# Side-chain swaps in a nanobody against a Mor family protein

The target was a Mor transcription activator family protein from Spartinivicinus, possibly a single domain of it.

Target sequence: MSIMNELTETIGEQAAIKLGQCLGGARLYIPRVIGKGHLITLAVGHEAANKIAARLSGQTIHFPTKNEFKELRNQLIRKEYINTKPSTGVSRADLVALKYALSRRQVFNIIGCRGRKIKISTSN

Starting nanobody (VHH): QVQLQESGGGLVQPGGSLRLSCAASGRTSSNDWRSWFRQAPGKEREFVAVANFGRGVTFYADSVQGRFTVSRDDAKNTVYLQMNSLKPEDTAVYYCAIATAHYLTFDAAYWGQGTQVTVSS

Co-folded model of the target and the binder:
């Protein structure tokens, strides 16, 4: 099982993306107790940090690269864009861009404008 | 050994801006984790932002994302916190800190003395 799969199963995909923003590509030891001042806790919060400690403590973890976390984010953006219902005065691209702190142009680049089909991967 | 001094705090109206500085003296590395925390009266110290400039990483607490920006001036060994669209709930003493490469925790970091930011009409 990849470290990315371990992380997403342990804390969820949204928290994993946050962790990747801070620690993507890092190599770090996971202590048995992840304290309040630890970078993991700062990135994903106390509850998610405790779950990481419960599953991965006592090991040195080579975190997935920044690009691997970026690809996870992009997969979620594509999925959410398809599933987002536009609201009055706010486009789907604007809602997704706001959630992921991206420009509207970046969102369009990720989802593939000009009629490209978005590939949706079902679990297995 | 590192010493940190914050500056640039003050009184500002809601919606205003301030730029805090964290000047470091002593040896630092681009691989150190440089951070900002804040503490309002009667509350626990809370995380605001962290950067590792050698890795090209910046990360912000959700409450300040999009409003605050961390940057640096290598020549002055100084890290900045640009605070825009300030709200009354941003009122606090702001601290900067450096965590060494041995720990990924600010529990054993070097801390500044703090600078007061007050956001009030």
């Amino acid at each position: 099982m990849s470290i990315m799969n371990e992380l997403t199963e342990t804390i969820g995909e949204q928290a994993a993306i946050k962790l990747g923003q801070c620690l993507g590509g890092a190599r770090l030891y996971i202590p048995r107790v992840i304290g309040k001042g630890h970078l993991i806790t700062l990135a994903v919060g106390h509850e998610a940090a405790n779950k990481i400690a419960a599953r991965l403590s006592g090991q040195t973890i080579h975190f997935p690269t920044k690009n691997e976390f970026k690809e996870l984010r992009n997969q979620l953006i594509r999925k959410e864009y398809i599933n987002t219902k536009p609201s009055t005065g706010v486009s789907r691209a604007d809602l997704v861009a706001l959630k992921y702190a991206l420009s509207r142009r970046q969102v369009f680049n990720i989802i593939g404008c000009r009629g490209r089909k978005i590939k949706i991967s079902t679990s297995n | 050994q590192v010493q940190l001094q914050e500056s640039g705090g003050g009184l500002v109206q809601p919606g205003g801006s301030l730029r805090l500085s964290c000047a470091a003296s002593g040896r630092t590395s681009s691989n150190d984790w440089r951070s900002w925390f804040r503490q309002a009266p009667g509350k626990e110290r809370e995380f605001v932002a962290v950067a590792n400039f050698g890795r090209g990483v910046t990360f912000y607490a959700d409450s300040v994302q999009g409003r605050f920006t961390v940057s640096r001036d290598d020549a002055k060994n100084t890290v900045y916190l640009q605070m825009n669209s300030l709200k009354p709930e941003d009122t606090a003493v702001y601290y900067c800190a450096i965590a060494t490469a041995h720990y990924l925790t600010f529990d054993a970091a070097y801390w500044g003395q703090g600078t007061q930011v007050t956001v009030s009409s």

Numbering runs sequentially along each chain, with no antibody scheme. All structures and effects on binding were computed, not measured.

The site combined the target's helical residues G20 to L23, L39, L42, A43 and K66 with its strand residues R27 and L28 and its loop residues G24, A26 and K36 to H38. At the start, the nanobody's first binding loop, CDR1, touched target L23 and L39. CDR2 lay around target C22, CDR3 ran along target G37 to L39, and the framework reached target K36 and L42.

Each variant was made from, and compared with, the best design so far, called the incumbent.

## L to D at position 104

Swapping L to D at position 104 in CDR3 raised computed binding, and the variant became the incumbent. L104 had rested on target L28 and L39, its backbone hydrogen bonding to target H38 and L39. D104 touched only target H38, and the pose shifted. Binder W33 traded target L23 for C22, binder R55 traded target A26 for C22, and binder F37 left target L42.

In the new incumbent, the binder's Y103 held the contacts that L104 had made. Aspartate is costly to bury among leucines, so it may have favored a loop arrangement that seated its aromatic neighbor there.

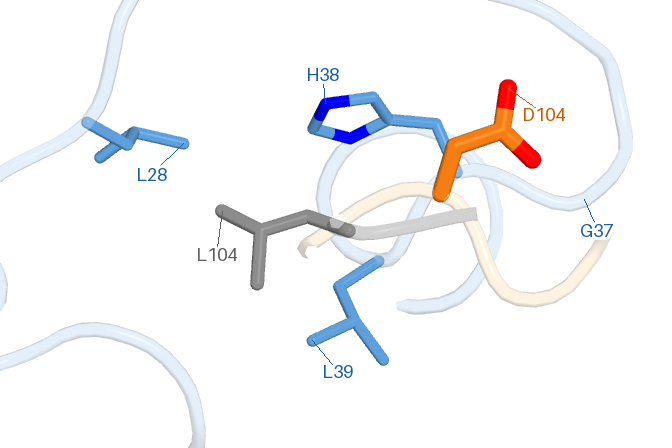
L to D at position 104, with the old side chain in gray, the new one in orange, and target L28, G37, H38 and L39 in blue. Only one of the repeated predictions is pictured each time, with dashes for its possible hydrogen bonds; the text counts only contacts that most of the models share.

## R to G at position 55

With R to G at position 55 in CDR2, the nanobody was expected to be a much weaker binder. R55 had hydrogen bonded to the target backbone at C22 and G24, despite lying near the positive charge of target K66. The variant could not be placed reliably. Glycine has no side chain to make those bonds and may also have loosened the loop.

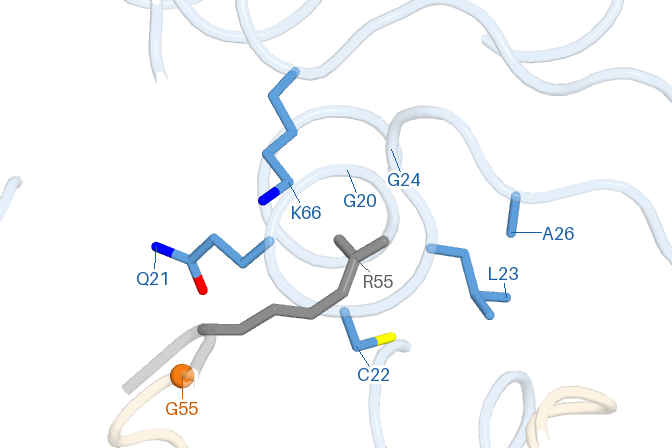
R to G at position 55, overlaid on the incumbent's pose near target C22, G24 and K66.

## W to R at position 33, F to Y at position 59, Y to F at position 103

This variant combined W to R at position 33, F to Y at position 59 and Y to F at position 103, and computed binding fell steeply. All three original rings had covered nonpolar surface: W33 on target C22 and L39, F59 on target C22, L42 and A43, and Y103 on target L23, A26, L28 and L39. No dependable pose emerged. A charge at position 33 might suit that surface poorly, but no single swap could be blamed.

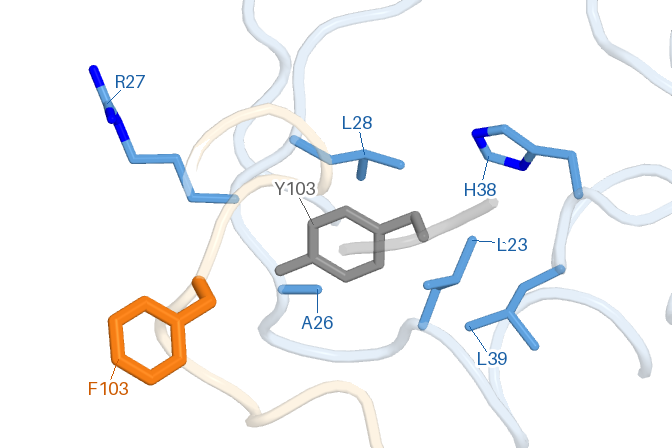
Y to F at position 103, overlaid on the incumbent's pose near target L23, A26, L28 and L39.

## V to N at position 50

Computed binding dropped sharply after V to N at position 50 in CDR2. V50 had only grazed target L39 and L42, yet its replacement left the docking uncertain. A polar amide beside leucines would probably lack hydrogen bond partners.

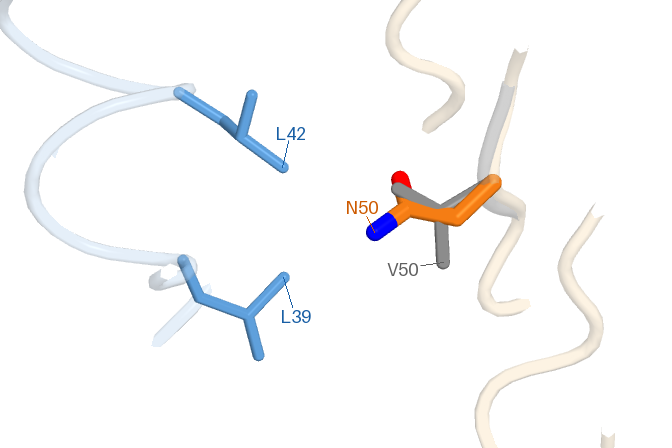
V to N at position 50, overlaid on the incumbent's pose beside target L39 and L42.

## F to Y at position 106

F to Y at position 106 in CDR3 was expected to give a stronger binder, and it joined D104 in the incumbent. F106 had lain against target G37, while Y106 reached target K36 as well. A flat ring can settle closely over glycine's exposed backbone, and the broader contact may have helped. No hydrogen bond was seen for the added hydroxyl.

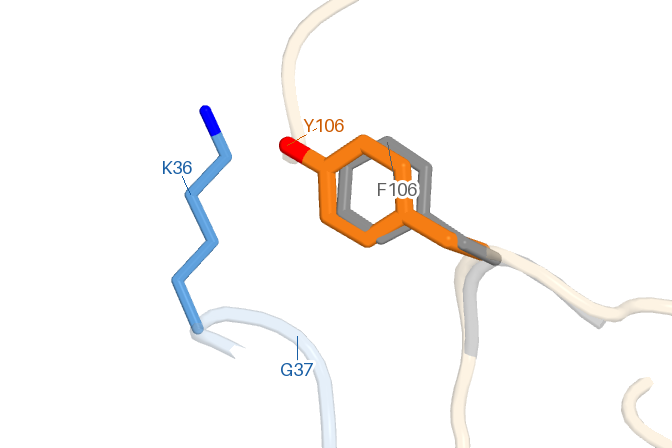
F to Y at position 106, with target K36 and G37.

## F to Q at position 59

Changing F to Q at position 59 in CDR2 sent computed binding far down. Glutamine merely brushed target C22, L42 and A43, where the ring had sat firmly. The pose moved, and binder R55 stopped packing against target C22. This nonpolar patch seemed to need a broad face that a flexible, polar side chain could not supply.

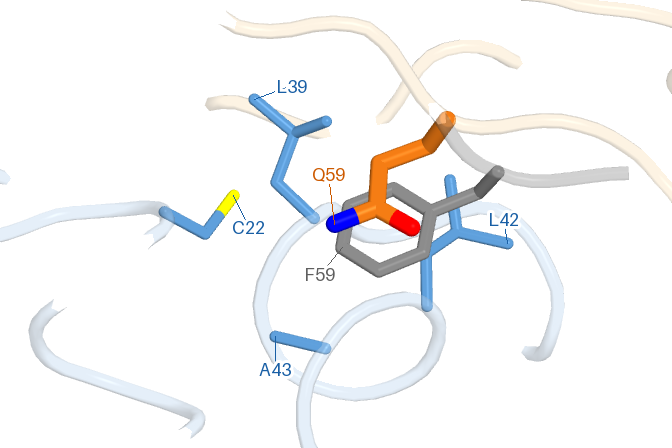
F to Q at position 59, with target C22, L39, L42 and A43.

## H to S at position 102

H to S at position 102 in CDR3 left computed binding about level, so the incumbent stayed. The backbone of H102 had hydrogen bonded to target H38, whereas S102 kept no consistent contact. Binder F59 gained a contact with target L39, perhaps offsetting the loss.

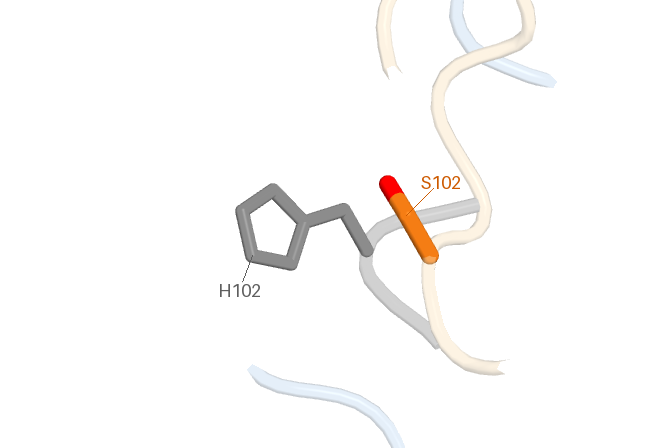
H to S at position 102, with no target residue near enough to draw.

## R to L at position 55, F to V at position 59, Y to R at position 106

A far weaker binder was predicted when R to L at position 55, F to V at position 59 and Y to R at position 106 came together. There was no trustworthy pose to inspect. Leucine could not replace arginine's bonds to the backbone of target C22 and G24, valine offered less surface to target C22, L42 and A43, and the ring over target K36 and G37 was gone. Any of these could have contributed.

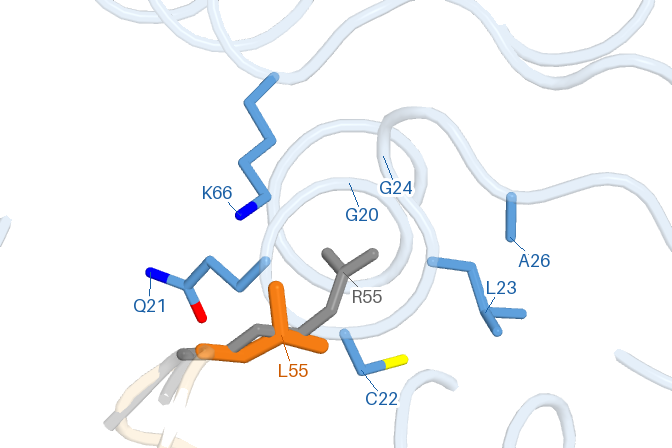
R to L at position 55, overlaid on the incumbent's pose near target C22, L23, G24 and K66.

## Y to T at position 106

On its own, Y to T at position 106 greatly lowered computed binding. Threonine lost the contact with target K36 and scarcely reached target G37. Since it also carries a hydroxyl, the missing ring was the likelier cause.

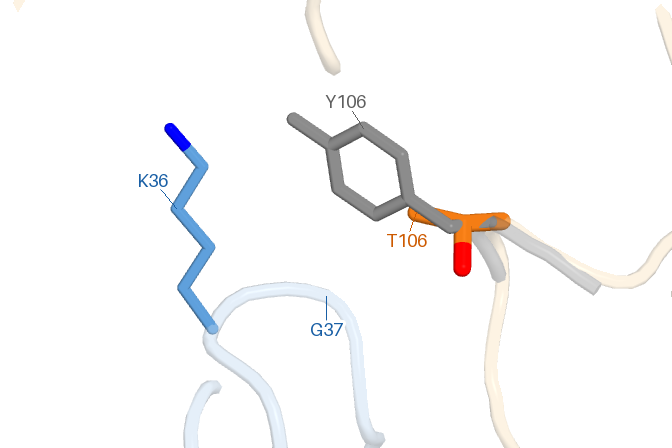
Y to T at position 106, with target K36 and G37.

## T to D at position 105

The variant with T to D at position 105 in CDR3 was expected to bind much more weakly. T105 had hydrogen bonded to the backbone of target G37 through both its own backbone and its side chain. With aspartate, no reliable complex was found. A charged carboxylate cannot donate a hydrogen bond as threonine does, which may have undone the pairing.

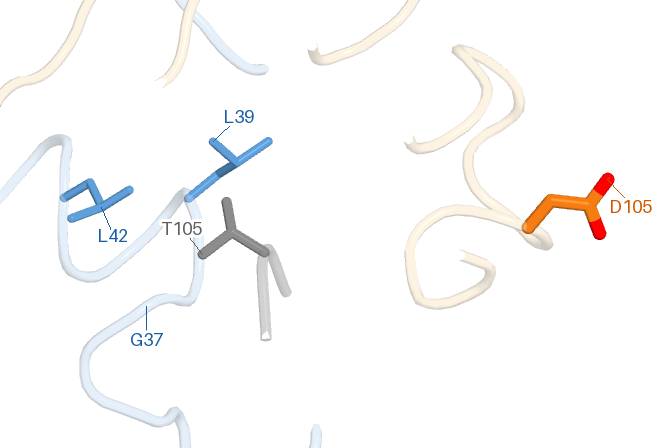
T to D at position 105, overlaid on the incumbent's pose near target G37, L39 and L42.

## F to S at position 59

F to S at position 59 brought a large fall in computed binding. The nanobody's placement became uncertain, presumably because small, polar serine could not cover target C22, L42 and A43 as the ring had.

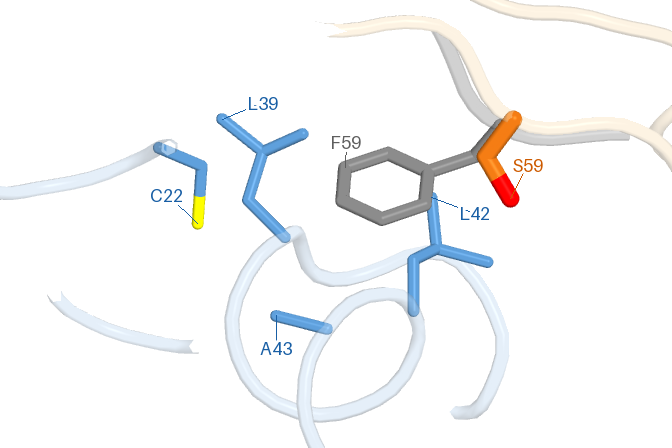
F to S at position 59, overlaid on the incumbent's pose near target C22, L39, L42 and A43.

## V to L at position 50

After V to L at position 50, computed binding went down markedly. Leucine pressed against target L39, which valine had only skimmed, but binder Y103 lost its backbone hydrogen bond to target H38, and binder D104 lost its contact there too. The extra bulk may have nudged CDR3 out of place, so that a local gain cost more elsewhere.

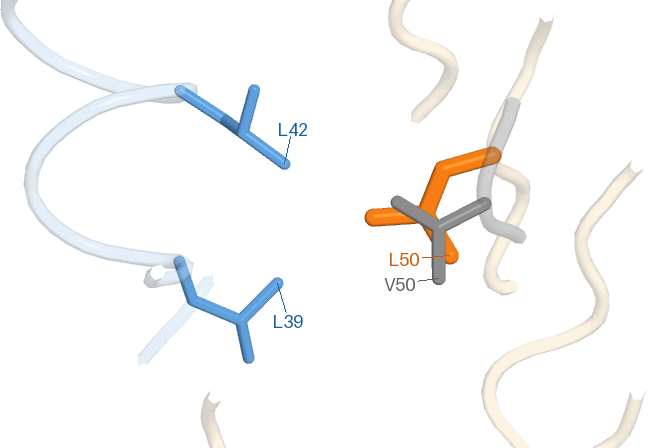
V to L at position 50, with target L39 and L42.

## V to R at position 50

V to R at position 50 was predicted to weaken binding severely. No convincing pose remained, and a long, charged side chain probably fitted badly beside target L39 and L42. Taken together, the asparagine, leucine and arginine variants suggested a tight, nonpolar space.

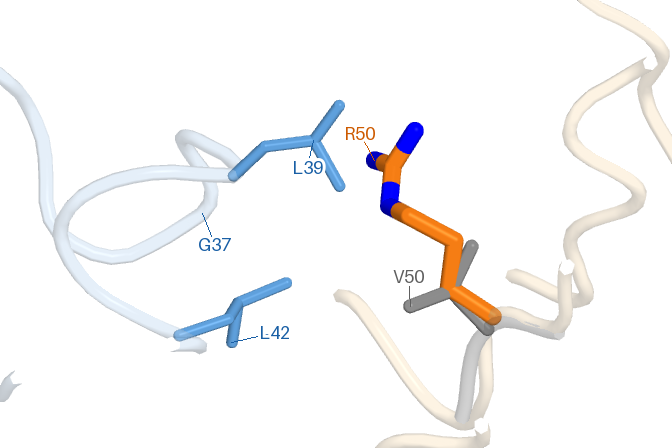
V to R at position 50, overlaid on the incumbent's pose near target G37, L39 and L42.

## N to D at position 31, T to G at position 100, H to S at position 102

With N to D at position 31, T to G at position 100 and H to S at position 102, computed binding went up, and all three swaps entered the incumbent. Positions 31 in CDR1 and 100 in CDR3 had no lasting target contact before or after, and S102 kept the backbone bond to target H38.

Elsewhere, binder R55 gained a hydrogen bond to the backbone of target Q21 but left target L23. Binder F59 reached target L39, and binder Y103 lost its bond to target H38. These mixed changes did not clearly explain the gain. S102 alone had been neutral, so one or both other swaps, perhaps together with it, probably acted indirectly.

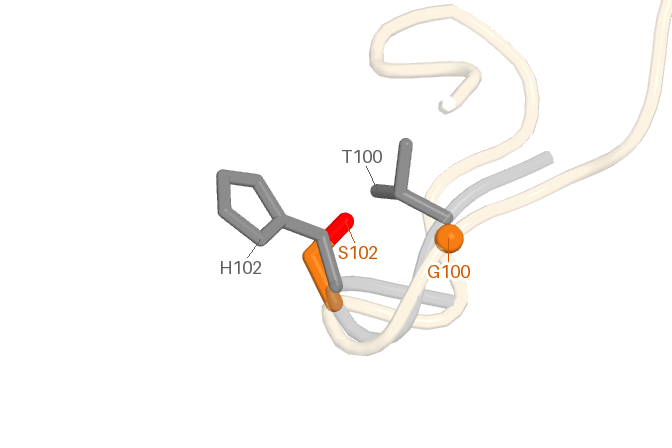
H to S at position 102 and T to G at position 100, with no target residue near enough to draw.

## Y to F at position 106

Reverting Y to F at position 106 made little difference to computed binding, and Y106 was retained. This time phenylalanine covered both target K36 and G37, just as tyrosine did. The ring appeared to be what mattered, with tyrosine's earlier advantage depending on the surrounding design.

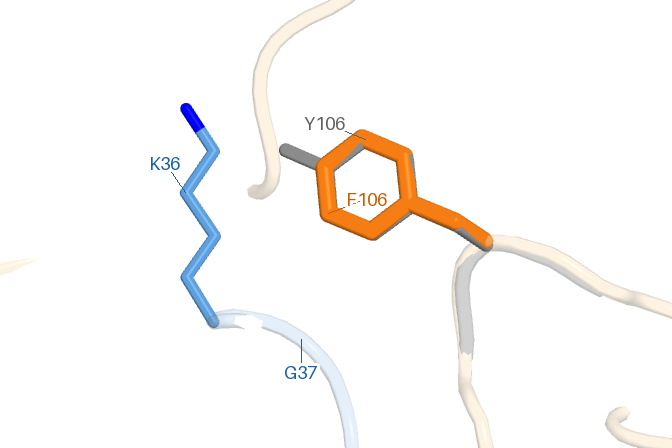
Y to F at position 106, with target K36 and G37.

## V to L at position 57

The variant carrying V to L at position 57 in CDR2 was expected to bind about as well as the incumbent and was not kept. Leucine held on to target Q21 and added target C22, while binder Y103 regained its backbone bond to target H38. There seemed to be room here, although the added contacts brought no clear benefit.

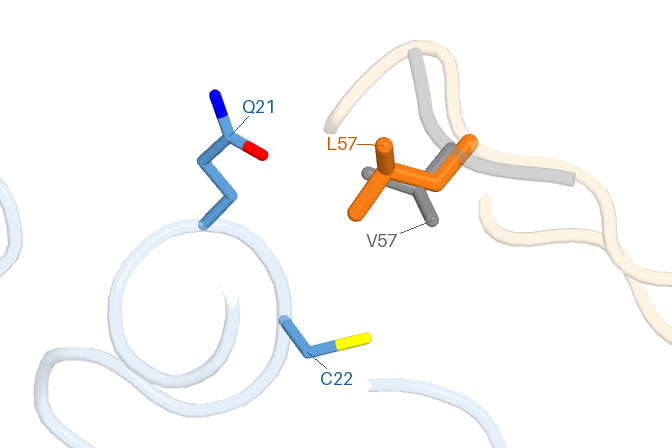
V to L at position 57, with target Q21 and C22.

## F to Y at position 59

Computed binding held steady with F to Y at position 59, leaving the incumbent in place. Tyrosine covered the same target residues, C22, L39, L42 and A43. Binder R55 lost its bond to target Q21 but escaped the like charge of target K66, binder Y103 left target A26, and binder T105 met target L39. This tolerance pointed toward the swaps at 33 or 103 in the earlier triple, though the background had since changed.

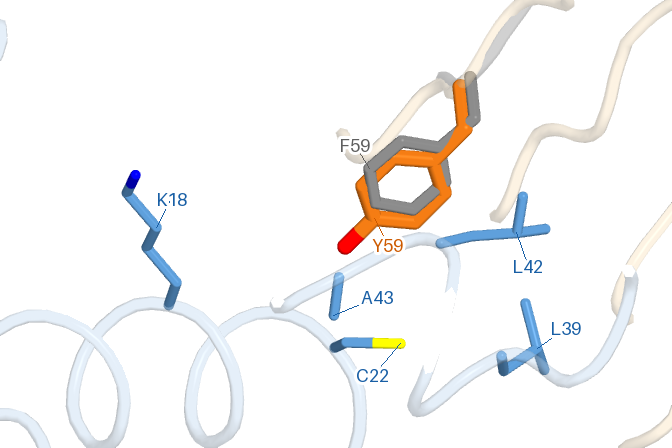
F to Y at position 59, with target K18, C22, L39, L42 and A43.

## A to S at position 101

A to S at position 101 in CDR3 left predicted binding essentially unchanged and was not carried forward. Alanine had lightly touched target L28, and serine just skirted target R27 and L28. At this fringe of the site, either small side chain seemed acceptable.

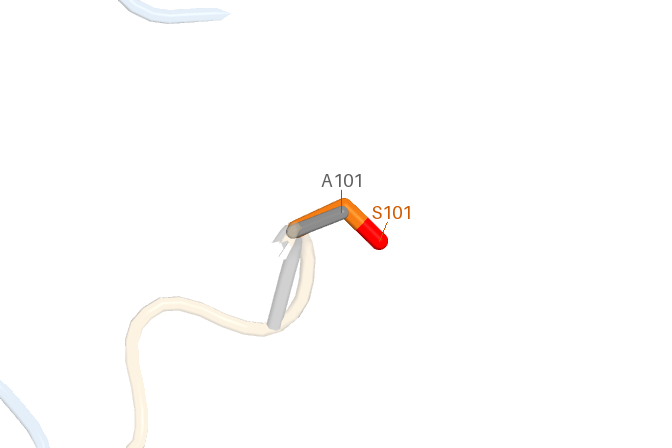
A to S at position 101, with no target residue near enough to draw.

## The final design

The best design overall carried N to D at position 31, T to G at position 100, H to S at position 102, L to D at position 104 and F to Y at position 106. It was expected to be a far stronger binder than the starting nanobody, and its interface was predicted with confidence.

Final sequence: QVQLQESGGGLVQPGGSLRLSCAASGRTSSDDWRSWFRQAPGKEREFVAVANFGRGVTFYADSVQGRFTVSRDDAKNTVYLQMNSLKPEDTAVYYCAIAGASYDTYDAAYWGQGTQVTVSS

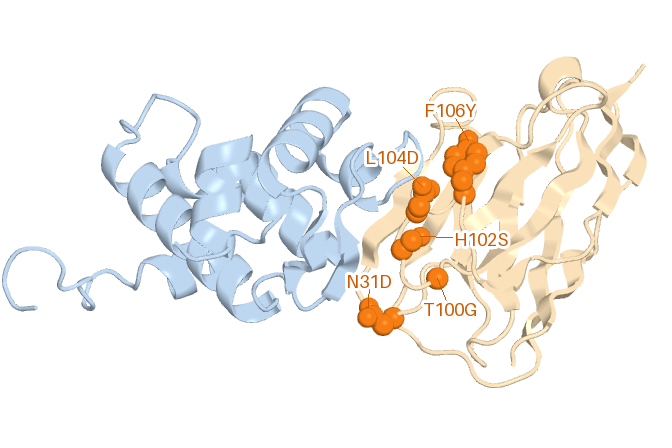
The whole final complex, with the target in pale blue, the binder in pale orange and the side chains that differ from the start as orange spheres.

## What this target wants from a binder

The predictions favored aromatic cover for the target's nonpolar surface. Binder position 59 took F or Y against target C22, L39, L42 and A43, and position 106 took either ring over target K36 and G37. Binder W33 and Y103 also packed around target L39, although neither was tested alone.

Hydrogen bonds to the target backbone appeared to secure the edges, favoring R at binder position 55 for target Q21, C22 and G24, and T at 105 for target G37. Small, nonpolar V was preferred at binder position 50, and D over L at 104, while 57, 101 and 102 tolerated the swaps tried.

The predictions argued against replacing the rings at 59 or 106 with nonaromatic polar residues, removing the side chain at 55, placing an acid at 105, or adding bulk, polarity or charge at 50.